Q: The target is the protein component of ribonuclease P from Flavobacteriaceae: MDQSLGIEQRLKNKILIGKLFSQGSSVSKYPLRLVYLKTEHNPETTIKVAVSVSKRSFKKAVDRNRIKRLIREVYRLNKILFTEQVAGESYAFIFLYTGREMPVFDELQNTLVKLSEKFKQQLNT

The starting binder is a nanobody: QLQLVESGGGLVQAGGSMRLSCAASRNLDYVFVGWHRQAPGKQRELVAKIFDDVTFYADSVKGRFTISRDNTKNTVYLQMNSLKVEDTAVYYCAARDLILNRDYWGQGTQVTVSS

The two are predicted to dock like this:
């Protein structure tokens, strides 16, 4: 199982970000919200990921970057929960941190597991 | 809930410059903001959009237009340089709130480029 989150799995495609603006779907489990969109098939990369943290909630860039790194790490270790649900299709993800306090790893991991179950349920409807 | 007010449009000579502003009624955290335009007899088209520090431009305006945002003023700007007659259109500010999955539109501002 590859648990890495390399540069090819990070969402940097401006066209895909724009499509998330107009067409994306979402699921939520406080303090995370996932916005997602099915994209053109790419057998080399199934899910590309970005993370966003509110500047209104966290005014210091160092705090926002720390939250982003933590969310990326929690995702990296648990990405199979999402990749197994997409059946070889390609997706773009943005994780939004909606919490008001600095998160801890265990909280985010539990949240991400529950979020993956909501993702699965929404894909099957 | 989110109101968008465009300003800065008007008449300009070809080759000139103009800056459009889109003032939002609240902060733009988790909001995509973009500019669309509609020329007479044509379909509305996306011109530029911004989320955080990520920008996108239509091919027809790359290198001439710059989108930016000022979060302290909840305002998005479109700096339009090297204007062409073909840029004549009504320009609309639009936003998508990613938390609510809702779209918002301004009333539009006319830009007319004369030769």
């Amino acid at each position: 199982m590859d648990q890495s989150l390399g540069i090819e799995q990070r969402l940097k495609n401006k066209i895909l970000i724009g499509k998330l603006f107009s067409q994306g779907s979402s699921v939520s489990k406080y303090p995370l919200r996932l916005v997602y969109l099915k994209t053109e098939h790419n057998p080399e990369t199934t899910i590309k990921v970005a993370v966003s943290v509110s500047k209104r909630s966290f005014k210091k860039a160092v705090d926002r970057n720390r939250i982003k790194r933590l969310i990326r790490e929690v995702y990296r270790l648990n990405k199979i929960l999402f990749t197994e649900q997409v059946a070889g299709e390609s997706y773009a993800f943005i994780f939004l941190y909606t919490g008001r306090e600095m998160p801890v790893f265990d909280e985010l991991q539990n949240t991400l597991v529950k979020l993956s179950e909501k993702f699965k349920q929404q894909l099957n409807t | 809930q989110l109101q968008l007010v465009e300003s800065g449009g008007g008449l300009v000579q070809a080759g000139g410059s103009m800056r459009l502003s889109c003032a939002a009624s609240r902060n733009l955290d988790y909001v995509f903001v973009g500019w669309h335009r509609q020329a007479p007899g044509k379909q509305r088209e996306l011109v530029a959009k911004i989320f955080d520090d990520v920008t996108f431009y239509a091919d027809s305006v790359k290198g001439r237009f710059t989108i930016s945002r000022d979060n302290t003023k909840n305002t998005v700007y479109l700096q339009m340089n090297s204007l062409k007659v073909e840029d004549t259109a009504v320009y609309y500010c639009a936003a998508r709130d990613l938390i609510l999955n809702r779209d918002y539109w301004g009333q539009g501002t006319q830009v007319t480029v004369s030769s």

Where does it sit?

A: It covers a helical stretch of the target that includes Lys14, Ile17 and Phe21, strands carrying Ser26, Arg33, Ser52 and Leu96, and the basic loop from Val53 to Ser57. These structures and all effects on binding are a model's plausible estimates, not measurements. Numbering runs sequentially along each chain, without an antibody scheme. Each mutant is compared with the parent sequence, the best binder up to that point.

Q: What does Ala95 to Met in the binder's CDR3 do?

A: It is predicted to weaken binding. Ala95 only grazes target Phe21, and the mutant cannot be placed reliably. There may be too little room for methionine.

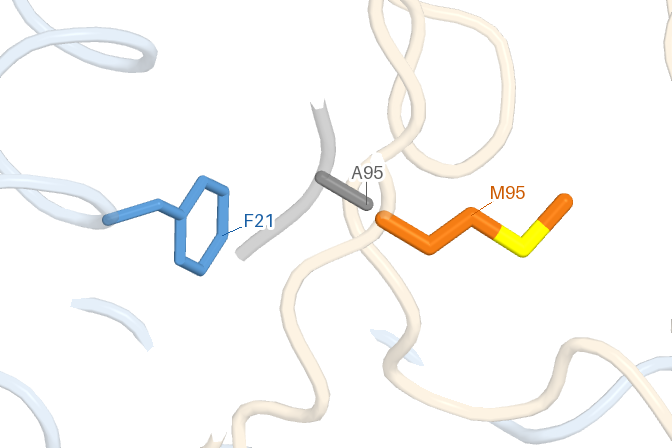
Ala95 to Met beside target Phe21, with the old side chain gray, the new one orange and the target blue. In every panel, a dashed line is a polar contact in that particular model; the text goes by what most predictions agree on, which may be fewer bonds.

Q: And Tyr30 to Phe, in CDR1?

A: Predicted affinity rises, and this becomes the parent sequence. Tyr30 lies against target Ser52, Ser54 and Leu96 and hydrogen-bonds to the backbone of target Ser54 and Tyr97. Phenylalanine gives up those bonds but keeps the packing and adds target Val53, suggesting that the ring matters more than the hydroxyl. Binder Asp29 also gains a bond to the target's Lys55 backbone, and binder Phe56 meets target Lys14.

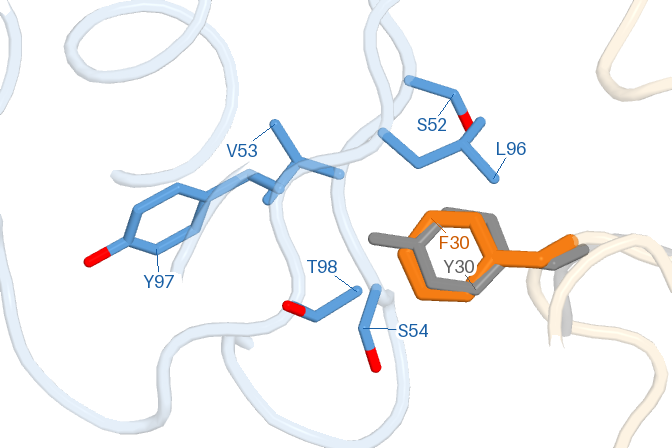
Tyr30 to Phe among target Ser52, Val53, Ser54, Leu96 and Tyr97.

Q: How does Asn101 to Glu in CDR3 fare?

A: It is predicted to be harmless, with no clear gain, and is not kept. Asparagine brushes target Ser26 and Arg33, whereas glutamate hydrogen-bonds to the first and forms a salt bridge with the second. The cost of taking a charge out of water may offset this, as may binder Arg69 now lying near the similarly charged target Lys55.

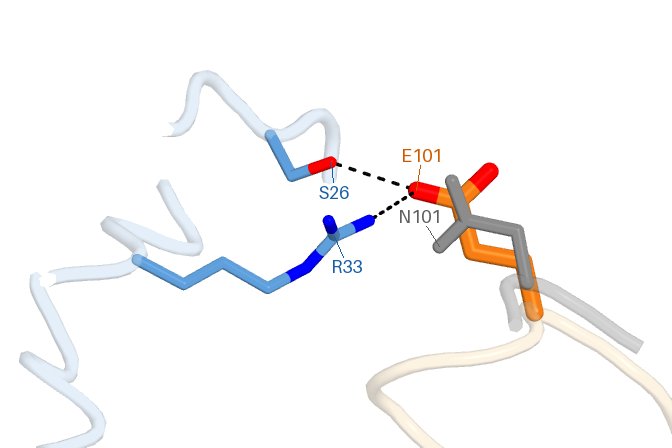
Asn101 to Glu with target Ser26 and Arg33.

Q: What about Asp29 to Tyr, in CDR1?

A: Predicted affinity falls sharply. Asp29 hydrogen-bonds to target Ser54 and the backbone of target Lys55 and Arg56, while the mutant has no dependable binding position. A small acid probably suits this basic loop much better than a bulky ring.

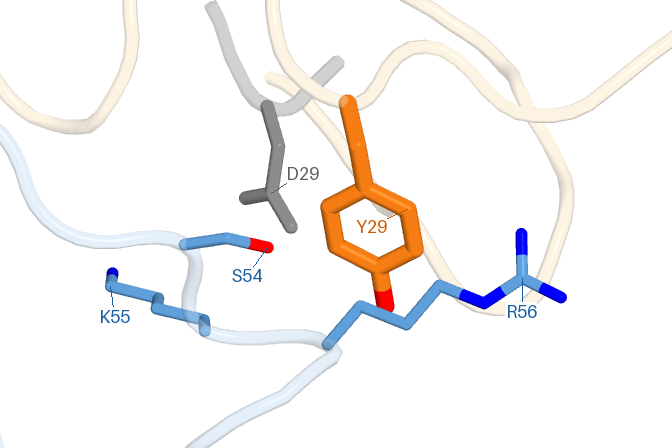
Asp29 to Tyr beside target Ser54, Lys55 and Arg56.

Q: And Val54 to Tyr in CDR2, with Arg96 to Lys in CDR3?

A: The pair comes out behind in the prediction. Valine touches target Lys14 and Ile17, but tyrosine keeps only Ile17. Arginine rests against target Phe21 and bonds to its backbone, while lysine merely skims target Phe21 and Ser22 despite having the same charge. Either loss could be responsible.

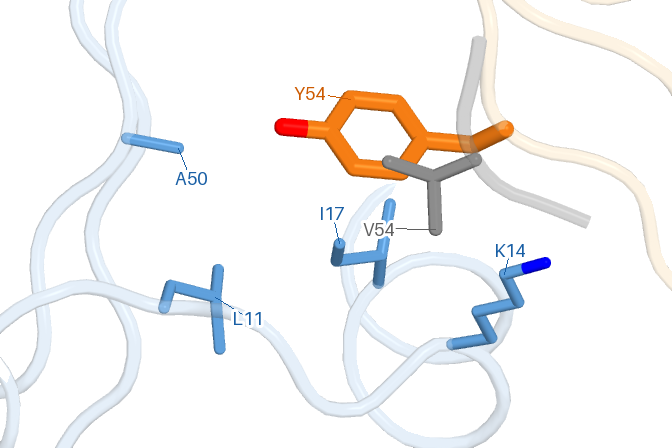
Val54 to Tyr near target Lys14 and Ile17.

Q: What happens with Phe30 to Gln?

A: It is predicted to be very damaging. The ring fits against target Ser52, Val53, Ser54 and Leu96, and with glutamine the docking becomes uncertain. A flexible polar side chain probably cannot replace that broad, flat surface.

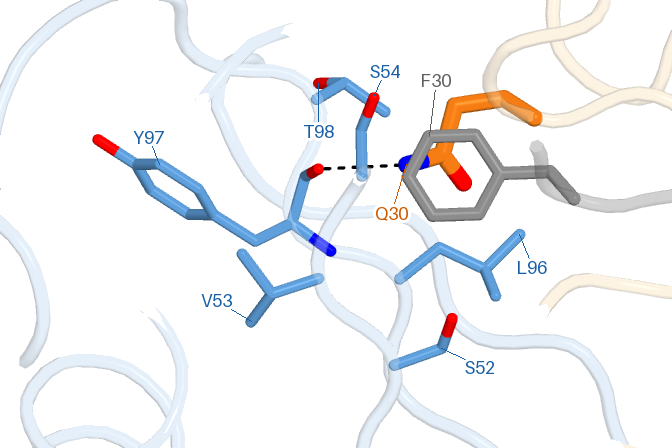
Phe30 to Gln among target Ser52, Val53, Ser54 and Leu96.

Q: How about Phe32 to Arg in CDR1, with Ile99 to Asn in CDR3?

A: Together they are predicted to weaken binding greatly. Phe32 sits on target Ile17, Leu20 and Phe21, and Ile99 lightly touches target Arg33, Leu96 and Thr98. No convincing complex emerges for the mutant. A charge on that hydrophobic helix face is a plausible cause, but the two edits cannot be separated.

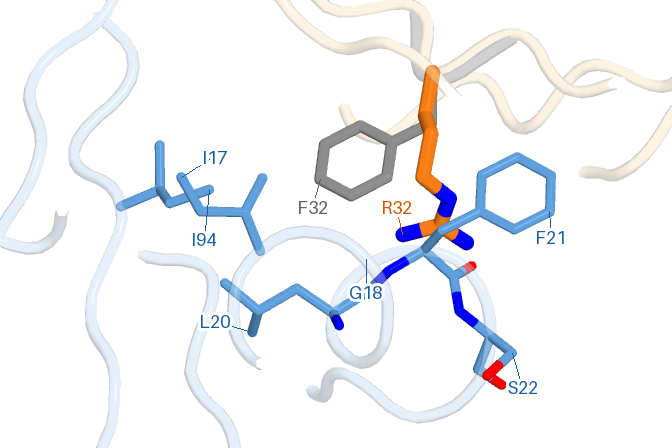
Phe32 to Arg, laid onto the parent sequence's pose, near target Ile17, Leu20 and Phe21.

Q: And Phe32 to Thr with Ile99 to Ala?

A: This is predicted to be harmful. The mutant's placement is unclear, but both side chains shrink, presumably leaving less nonpolar surface for the target's helix around Phe21 and its strand at Arg33. Either edit could contribute.

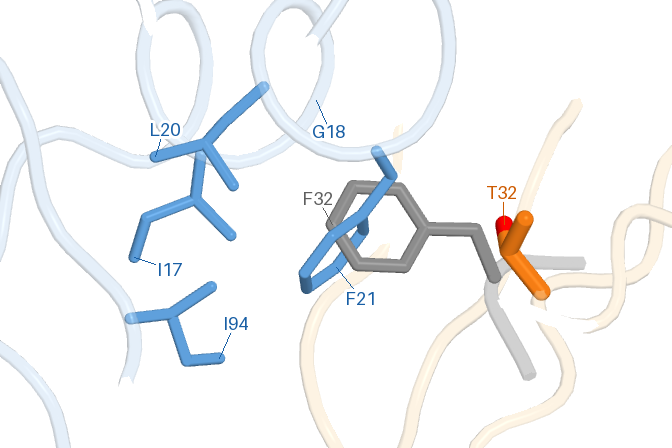
Phe32 to Thr near target Ile17, Leu20 and Phe21.

Q: What does Phe56 to Ile in CDR2 do?

A: It comes out ahead in the prediction and joins the parent sequence. The contacts do not explain why. Phenylalanine leans on target Lys14 and Ile15, isoleucine only grazes target Lys14 and Gly18, and binder Asp29 loses its bonds to the backbone of target Lys55 and Arg56.

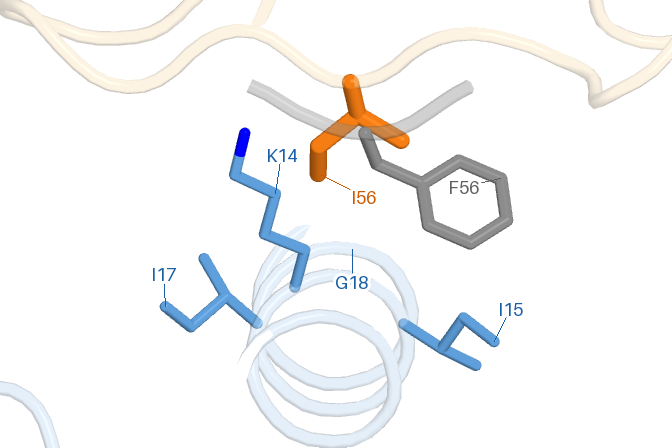
Phe56 to Ile beside target Lys14, Ile15 and Gly18.

Q: What about Val54 to Ile with Asn101 to Leu?

A: Predicted affinity rises substantially, and both edits are carried forward. Isoleucine keeps valine's contact with target Ile17. Leucine settles against target Ser25, where asparagine had hardly reached target Gly24 and Arg33. Elsewhere, the backbone of binder Thr55 bonds to target Lys14, binder Arg96 bonds to the target's Ser22 backbone, and binder Ile99 packs against target Arg33, although binder Leu98 loses its backbone bond to that arginine. The added nonpolar bulk may seat both loops better, but neither edit can be credited alone.

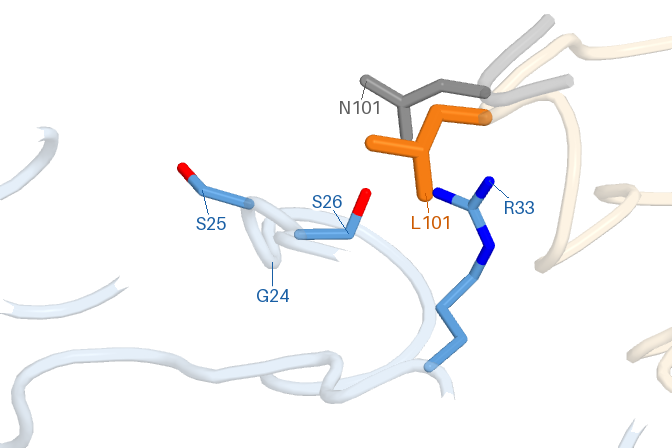
Asn101 to Leu with target Gly24, Ser25, Ser26 and Arg33.

Q: And Arg96 to Glu with Leu98 to Asn, both in CDR3?

A: That mutant lands far behind in the prediction, with no reliable docking. In the parent sequence, Arg96 bonds to the backbone of target Phe21 and Ser22, and Leu98 lies against that phenylalanine. Glutamate cannot donate hydrogen bonds as arginine does, and asparagine is polar, so both holds on the helix may suffer.

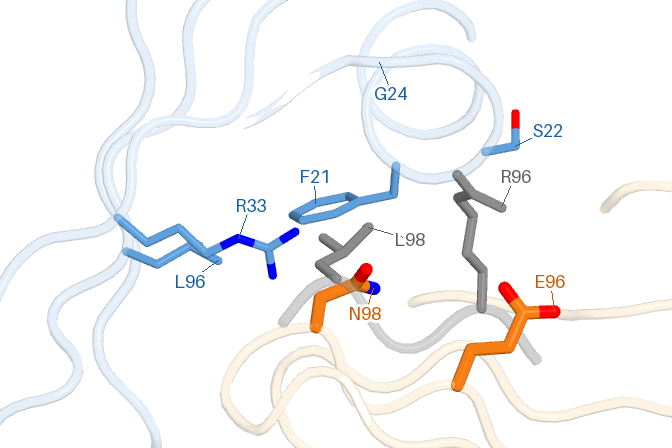
Arg96 to Glu and Leu98 to Asn near target Phe21 and Ser22.

Q: How does Ile99 to Leu compare?

A: It is predicted to be tolerated, with binding about level, and the parent sequence keeps isoleucine. The backbone bond to target Arg33 survives, while the packing against that residue is lost at no evident cost.

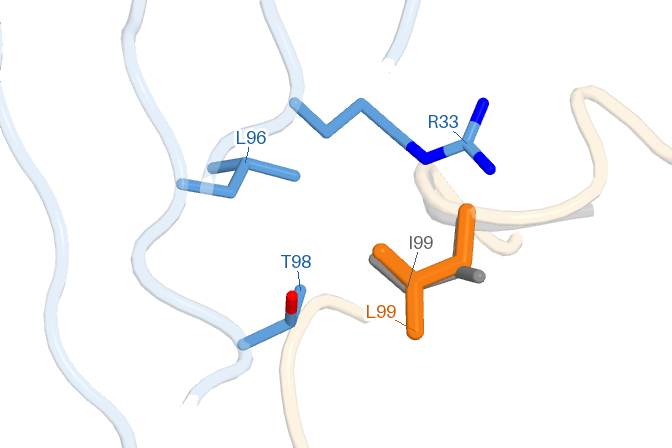
Ile99 to Leu beside target Arg33, Leu96 and Thr98.

Q: What happens with Phe32 to Trp and Leu98 to Pro?

A: They are predicted to be severely harmful together. Both original residues contact target Phe21, and Phe32 also meets target Gly18. The mutant's position is unresolved. Tryptophan may be too large, proline may distort CDR3, or both.

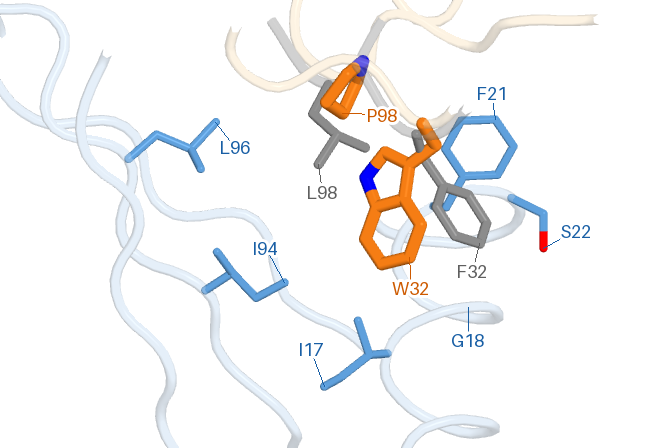
Phe32 to Trp and Leu98 to Pro around target Gly18 and Phe21.

Q: And Thr55 to Tyr, in CDR2?

A: Predicted affinity is essentially unchanged, so threonine stays. This position bonds to target Lys14 through its backbone, which either residue can supply. Binder Leu101 gains contact with target Ser26, while binder Ile56 loses its packing against target Lys14.

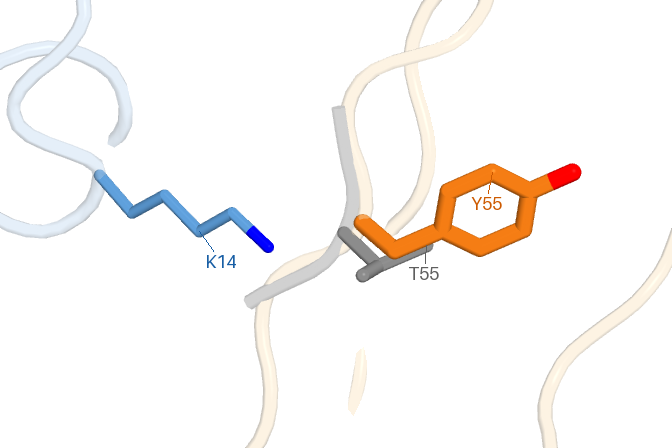
Thr55 to Tyr beside target Lys14.

Q: What about Phe32 to Ser with Arg96 to Leu?

A: Predicted affinity drops steeply. The edits remove the ring covering target Gly18 and Phe21 and the side chain bonding to the backbone of target Phe21 and Ser22. No trustworthy arrangement results, perhaps because too little still grips the helix, though each edit's share is unknown.

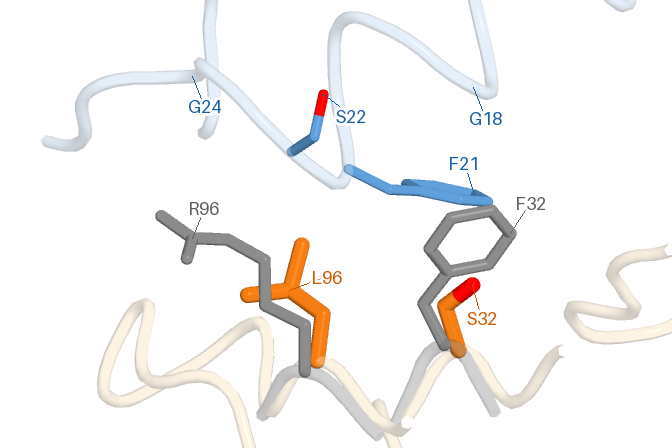
Phe32 to Ser and Arg96 to Leu near target Gly18, Phe21 and Ser22.

Q: What does Asp29 to Arg do?

A: It is predicted to weaken binding greatly. Aspartate bonds to target Ser54 and the target's Lys55 backbone. Arginine instead reaches target Ser57 and the target's Thr98 backbone, close to the positive target Arg100. Binder Phe30 and Phe51 both leave target Ser52, gaining target Tyr97 and Leu96 respectively. Repulsion may contribute, but since neutral tyrosine also fares badly, losing the short acid is the likelier shared cause.

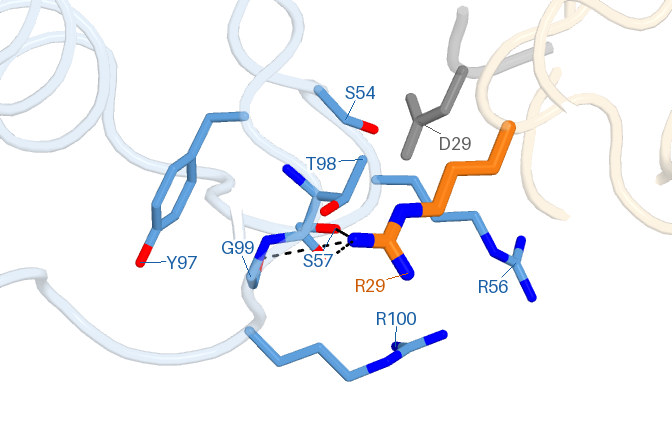
Asp29 to Arg among target Ser54, Ser57, Thr98 and Arg100.

Q: And Ile99 to Ala on its own?

A: It comes out behind in the prediction. Alanine keeps the backbone bond to target Arg33 but loses the packing. A new salt bridge from binder Asp29 to target Arg56 and contact between binder Leu101 and target Ser26 do not compensate. Since leucine loses the same packing harmlessly, overall nonpolar bulk may matter more than that one contact.

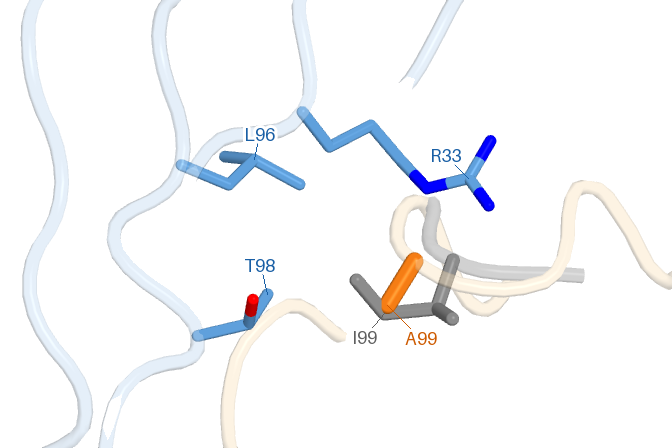
Ile99 to Ala beside target Arg33, Leu96 and Thr98.

Q: How about Phe32 to Tyr with Val33 to Ile, both in CDR1?

A: The pair is predicted to be advantageous and enters the parent sequence. Tyrosine keeps a ring on target Phe21, though it no longer packs against target Gly18, and binder Leu101 gains target Ser26. Binder position 33 has no steady target contact before or after, so any effect there is probably indirect. The contacts do not reveal which edit helps.

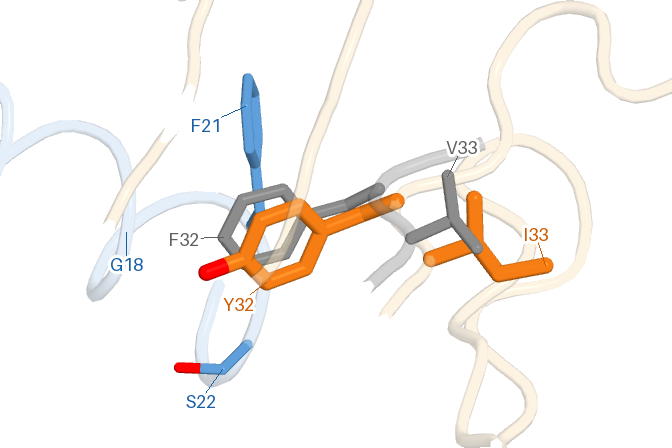
Phe32 to Tyr and Val33 to Ile with target Gly18, Phe21 and Ser22.

Q: Which design is best overall?

A: The predictions favor this one: QLQLVESGGGLVQAGGSMRLSCAASRNLDFVYIGWHRQAPGKQRELVAKIFDDITIYADSVKGRFTISRDNTKNTVYLQMNSLKVEDTAVYYCAARDLILLRDYWGQGTQVTVSS

It carries Tyr30 to Phe, Phe32 to Tyr, Val33 to Ile, Val54 to Ile, Phe56 to Ile and Asn101 to Leu. It comes out far ahead of the start in the prediction, with a confidently modelled interface.

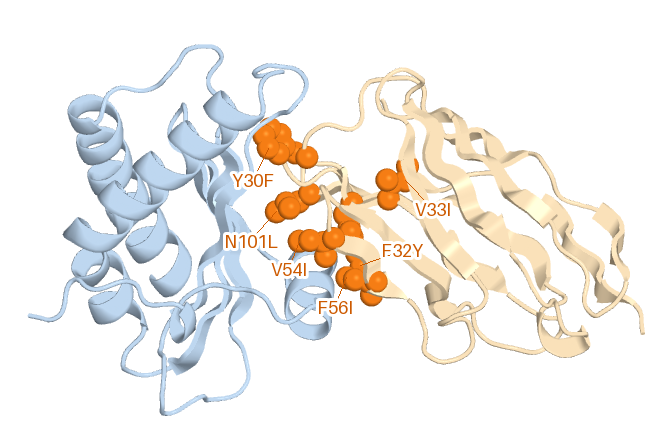
The whole final complex, with the target pale blue, the binder pale orange and side chains that differ from the start as orange spheres.

Q: What does this target want from a binder?

A: At the target's basic loop and neighbouring strands, the predictions favor a short acid at binder position 29 and phenylalanine at 30. Around target Phe21, they favor phenylalanine or tyrosine at binder position 32, leucine at 98 and arginine at 96 to bond to the helix backbone, although that evidence comes from paired edits. Aliphatic side chains suit the rest: binder Ile54 and Ile56 along the helix, isoleucine or leucine at 99 by target Arg33, and binder Leu101 over target Ser25 and Ser26.

In the binder, the predictions disfavor a bulky or positive residue at 29, glutamine at 30, methionine at 95, alanine at 99, and combinations that strip or crowd the cluster around target Phe21. They give no assured reward for an extra hydrogen bond or salt bridge, and generally favor well-fitted nonpolar side chains around the polar anchors, binder Asp29 and Arg96.